User: The target is archaeal prefoldin subunit beta: MEKISKELQEKIQHLQILEQNLQNLLMQKQAFQFELNETENALAEVKKTKEDIFKLVGSIMLKASKEEIEQELSQKKDILSLRTKSIEKQESQIREATEKLREEVLKKIK
The starting nanobody is: QVQLVESGGGLVQAGGSLRLSCAASGSISSLSSMGWYRQAPGKQRELVAAISFTGRTNYADSVKGRFTLSRDNAKNTVYLQMNSLKPEDTAVYYCNVISEPQYWGQGTQVTVSS
Where do they meet?

Reply: Mostly along the target's helices. Numbering each chain sequentially, the binder's CDR2 covers target F34, E38 and A42, CDR1 meets target E72 and K76, CDR3 lies over target A31 and F32, and the framework rests on target M27. All structures and binding effects here are predictions from modelled interfaces, not measurements.

User: If the starting design acquires T54L and N58Q, which way does binding move?

Reply: Upward, the predictions say, so this becomes the baseline for further edits. In CDR2, position 54 trades a hydrogen bond to target E38 for packing against E38 and A42, while 58 stays against target F34. The added nonpolar contact may help, but neither edit is tested alone.

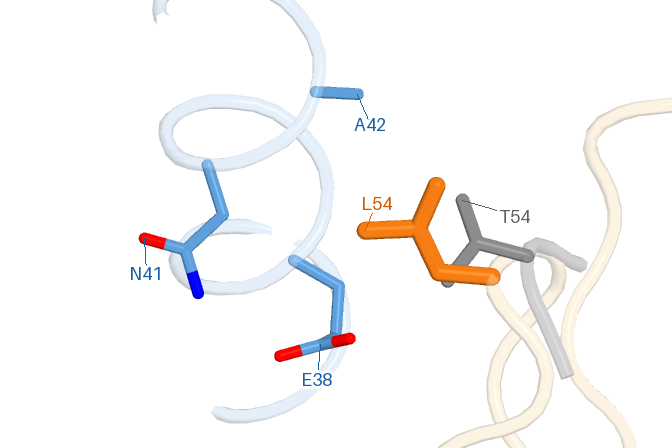
T54L, with the old side chain gray, the new one orange, and target E38, N41 and A42 blue. Dashes in these pictures mark polar contacts in a single prediction; a bond that most other predictions lack is treated as absent in the text.

User: Is the I98K variant a stronger binder than the baseline?

Reply: No, it is predicted to be far weaker. In CDR3, I98 lies against target A31 and F34, and with lysine the binder cannot be placed reliably. Burying a charge on that nonpolar patch is probably costly.

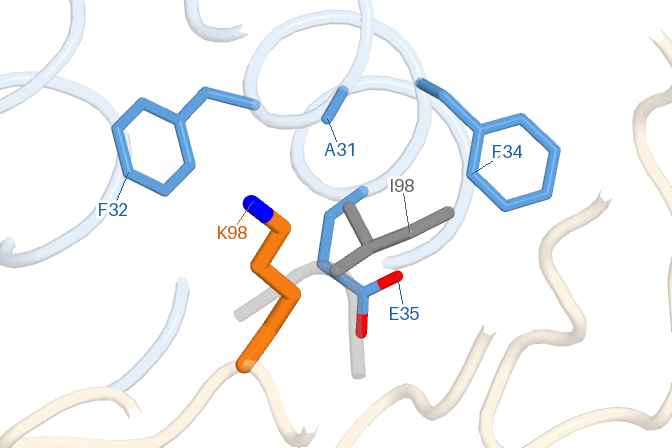
I98K beside target A31, F32, F34 and E35.

User: Does F53S with R56N improve binding?

Reply: No, predicted binding is much worse. The binder's F53 ring spans target E35, E38, T39, A42 and L73, whereas serine hydrogen-bonds to E35 and K76. Binder position 56 exchanges its salt bridge to target E38 for a hydrogen bond and packing, and the binder shifts. The new polar contacts seem poor compensation.

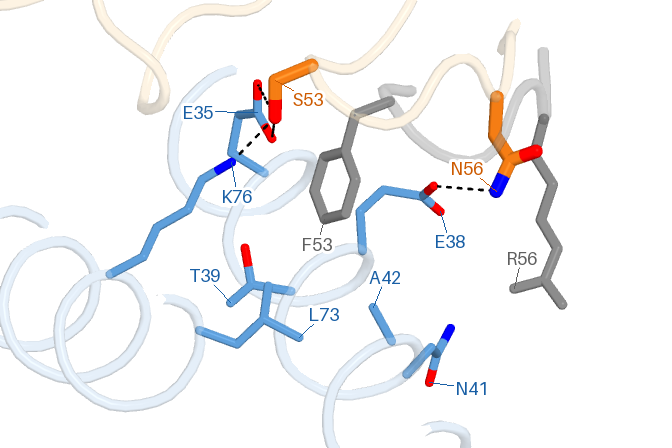
F53S and R56N among target E35, E38, A42 and K76.

User: Suppose the baseline gains S33H and L54I. Where does binding go?

Reply: Sharply downward in the model, with no dependable pose. The baseline's S33, in CDR1, hydrogen-bonds to target E35, and its L54 touches target E38 and A42. A bulky histidine or a differently branched isoleucine might crowd that fit.

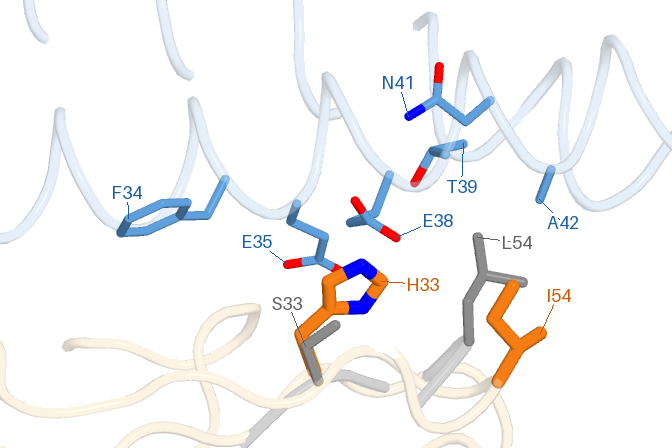
S33H and L54I near target E35, E38 and A42.

User: Is the variant with L31F and E100A stronger?

Reply: Yes, it is predicted stronger and becomes the baseline. In CDR1, F31 keeps leucine's contacts with target E72, L73 and K76 and also reaches I69. In CDR3, E100 only grazes target R83, and alanine has no steady partner. The ring plausibly fills more nonpolar surface, though either edit could contribute.

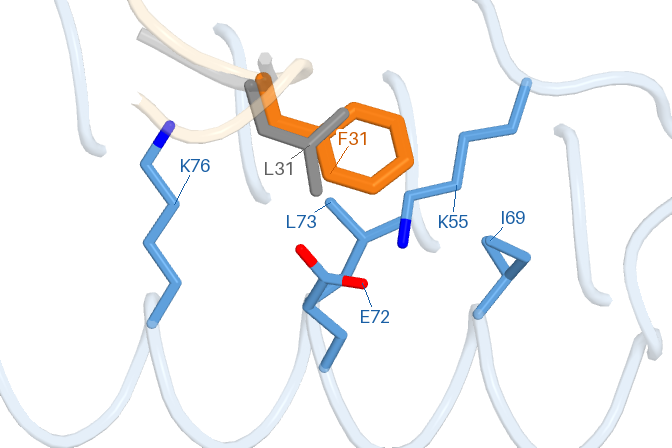
L31F beside target I69, E72, L73 and K76.

User: Do S32D and F53H improve binding?

Reply: No, computed binding falls steeply, and the pose is uncertain. Binder S32 just brushes target E35 and K76, so aspartate may be repelled by E35. Histidine also puts a more polar ring where binder F53 covers target E35, E38, T39 and A42.

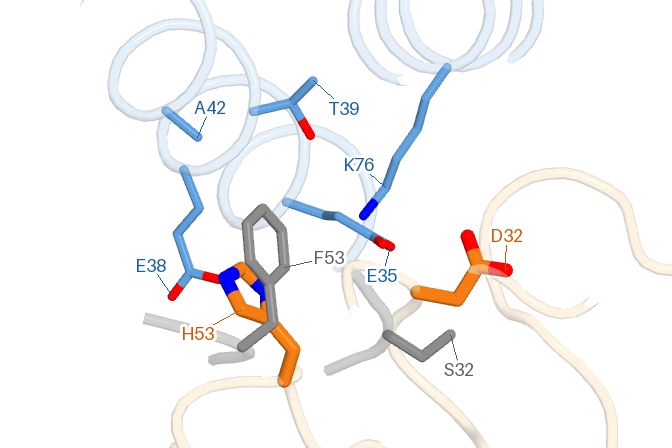
F53H and S32D near target E35, E38, T39 and K76.

User: Which way would P101R move binding?

Reply: Upward, by prediction, and the edit joins the baseline. Proline's contact with target F32 gives way to an arginine near target R83, a pairing of like charges that cannot explain the gain. CDR3 may settle better without proline: binder I98 now touches target F32, and binder A100 meets target I79 and forms a backbone hydrogen bond to R83.

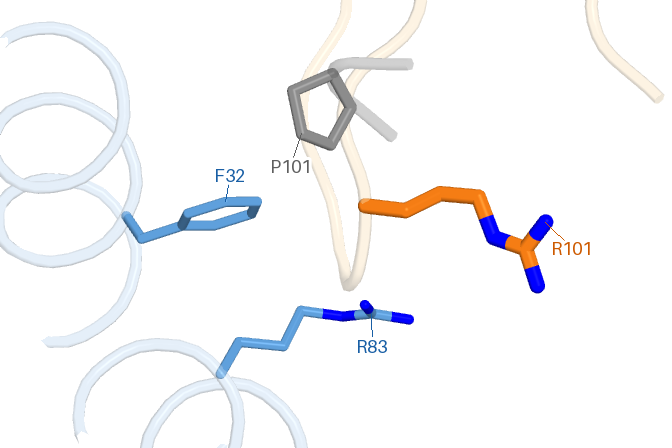
P101R near target F32 and R83, with the old binder laid onto the new pose.

User: Is the variant with L54Y and R56H a stronger binder?

Reply: No, it is modelled as weaker. Tyrosine keeps leucine's contact with target A42 but loses E38, and histidine replaces the E38 salt bridge with a hydrogen bond and packing. Binder F53 also loses target E35 and E38, suggesting a looser CDR2.

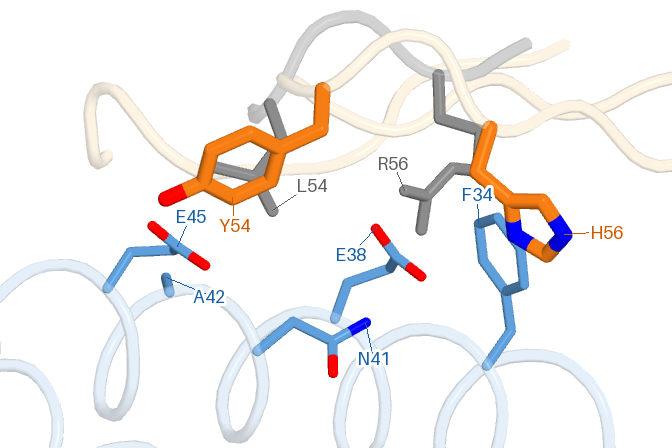
L54Y and R56H beside target E38, N41 and A42.

User: Does I98V improve binding?

Reply: No, it is predicted to be roughly neutral, so I98 stays. Valine retains target F32 and E35 but loses A31, while binder Q102 picks up target Q28 and F32, perhaps offsetting the loss.

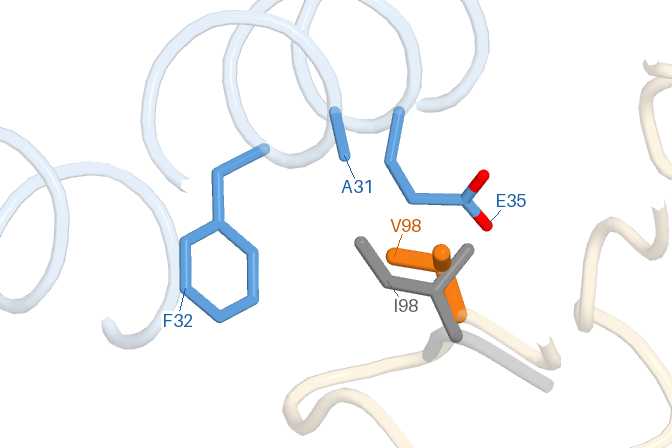
I98V beside target A31, F32 and E35.

User: With S30G and F31I, where would binding go?

Reply: Downward, the model suggests. Glycine gives up serine's contact with target K55 and its hydrogen bond to the target L56 backbone. Isoleucine stays against target E72 and L73 but misses I69. Either loss could loosen CDR1.

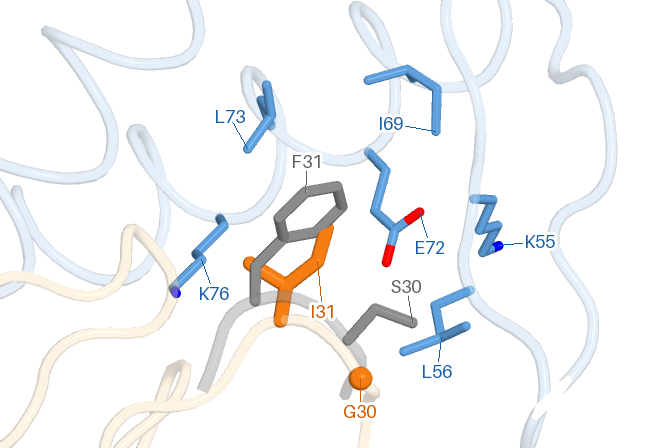
F31I and S30G near target K55, L56, I69 and L73.

User: Is the S33T variant stronger?

Reply: No, it is computed as about equivalent, and S33 stays. Both side chains hydrogen-bond to target E35, which may be what counts. Threonine adds contact with target F34, while binder F53 loses target T39.

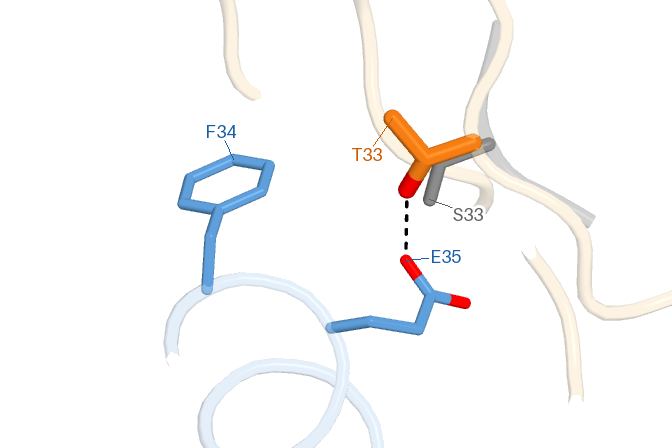
S33T beside target F34 and E35.

User: Does F53L improve binding?

Reply: No, it worsens predicted binding. Of the ring's partners, target E35, E38, T39, A42 and L73, leucine keeps only A42. Being hydrophobic is apparently insufficient without the ring's breadth.

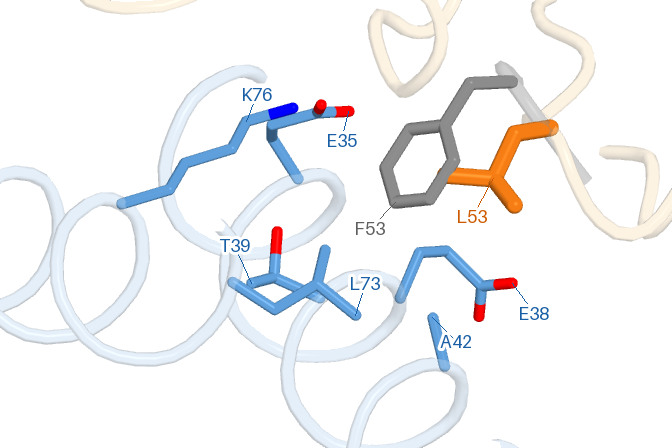
F53L among target E35, E38, T39, A42 and L73.

User: If the baseline takes S30L and R56H, how does binding move?

Reply: It is expected to drop. Leucine still touches target K55 but lacks the hydroxyl that bonds to the target L56 backbone. Histidine again hydrogen-bonds to target E38 in place of a salt bridge. Both lost interactions may matter.

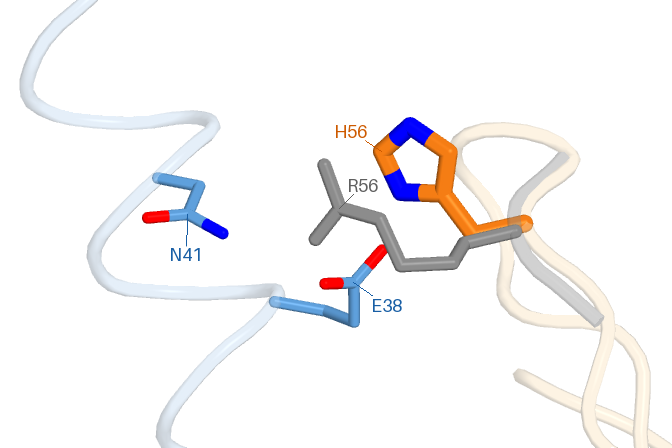
R56H beside target E38 and N41.

User: Is the variant with S52K and S99E stronger?

Reply: No, it is predicted far weaker, with no convincing placement. Binder S52 nestles against target F34 and hydrogen-bonds to E38, where lysine may be too long despite its complementary charge. Binder S99 skims target E35, K76 and L80, so glutamate could face repulsion from E35.

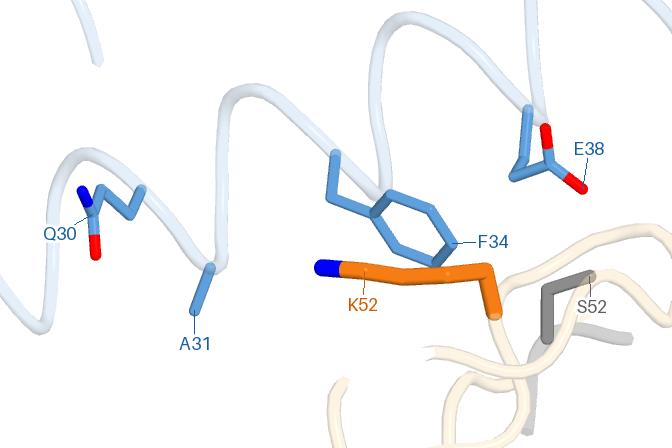
S52K near target F34 and E38, with the variant laid onto the earlier design's pose.

User: Does F53S with S99E improve binding?

Reply: No, modelled binding is much worse and the pose is unresolved. Serine removes the ring bridging target A42 and L73, while glutamate again adds charge near target E35. Their shares of the damage cannot be separated.

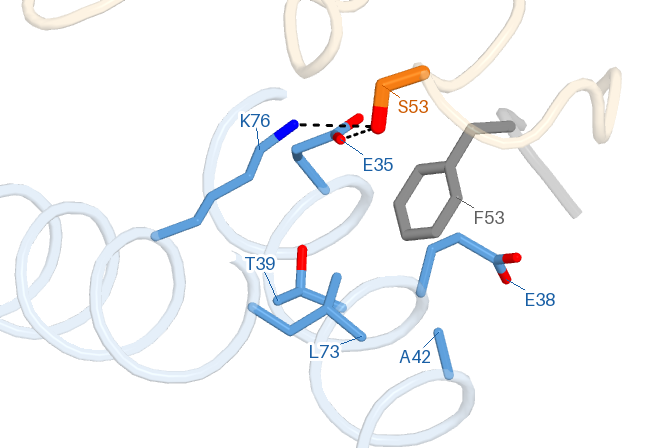
F53S among target E35, E38, A42 and L73.

User: Which way would F31I and I98Y take binding?

Reply: Far downward, by prediction, leaving no trustworthy pose. Binder F31 normally reaches target I69, and binder I98 fits against target A31, F32 and E35. The earlier variant containing F31I suffers less, hinting that tyrosine is too bulky at 98.

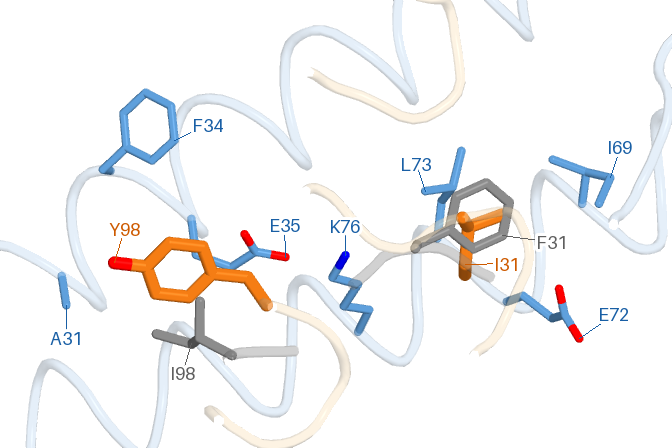
F31I and I98Y near target A31, E35, I69 and L73.

User: Is the variant with L54S and Q58Y stronger?

Reply: No, it is computed to be much weaker. Serine replaces leucine's packing against target E38 and A42 with a hydrogen bond to E38, and tyrosine loses glutamine's contact with target F34. Reduced CDR2 packing is the likely cost.

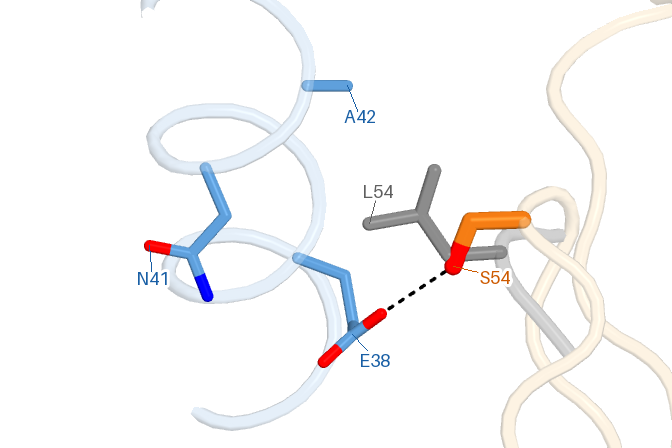
L54S beside target E38, N41 and A42.

User: Does F53T improve binding?

Reply: No, predicted binding is far worse, and no reliable pose emerges. Small, polar threonine presumably cannot span target E35, E38, T39, A42 and L73 as phenylalanine does.

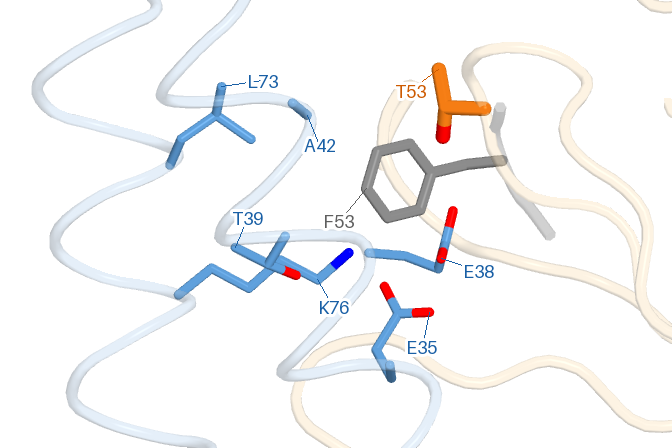
F53T among target E35, E38, T39, A42 and L73.

User: Given I98N and A100M, where does binding go?

Reply: Probably nowhere: the prediction stays flat, so neither edit is kept. Asparagine loses target F32 and E35 but hydrogen-bonds to the backbone of target A31. Methionine keeps alanine's contacts with target I79 and R83 and adds K76. Gains and losses may cancel.

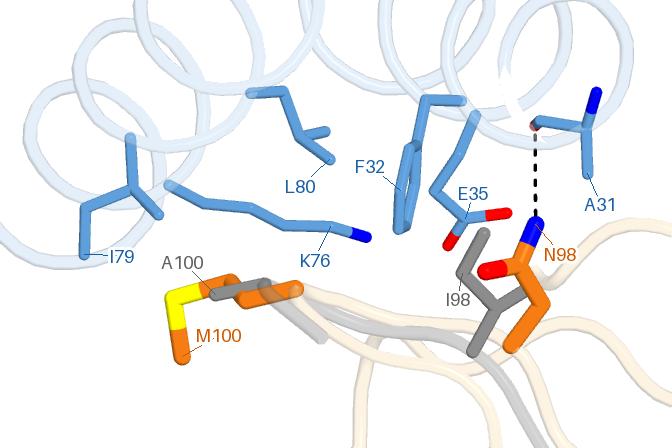
A100M and I98N near target A31, F32, K76 and I79.

User: Which design is best overall?

Reply: The one carrying L31F, T54L, N58Q, E100A and P101R: QVQLVESGGGLVQAGGSLRLSCAASGSISSFSSMGWYRQAPGKQRELVAAISFLGRTQYADSVKGRFTLSRDNAKNTVYLQMNSLKPEDTAVYYCNVISARQYWGQGTQVTVSS
It is predicted to bind far better than the start, with moderate confidence in its interface.

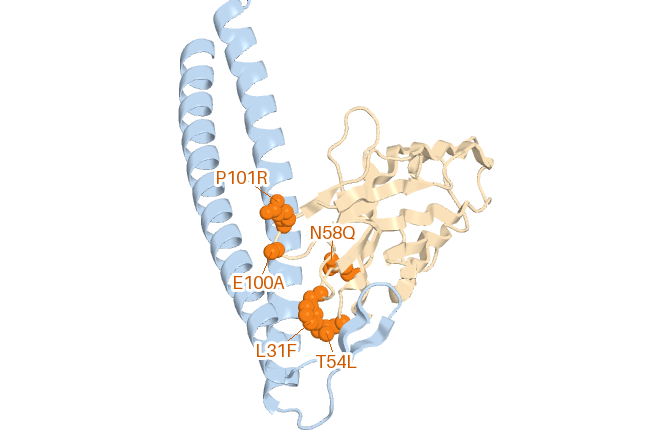
The final complex, with the target pale blue, the binder pale orange and side chains that differ from the start as orange spheres.

User: What does this target want from a binder?

Reply: The predictions favor aromatic packing, most clearly from binder F53 between target A42 and L73, and probably from binder F31 against target I69. Around target E38, they favor a small S52, a nonpolar L54 and a salt-bridging R56 on the binder, with Q58 against target F34. Hydroxyls at binder 30 and 33 suit the target's L56 backbone and E35, while framework Y37, R45 and W104 cover target M27. In CDR3, they favor a medium-sized, uncharged residue at 98 and arginine over proline at 101.

They disfavor smaller or more polar residues at binder 53 and lysine at 98. From paired edits only, they also caution against bulk at binder 33, 52, 58 and 98, and acidic residues at 32 and 99, near target E35.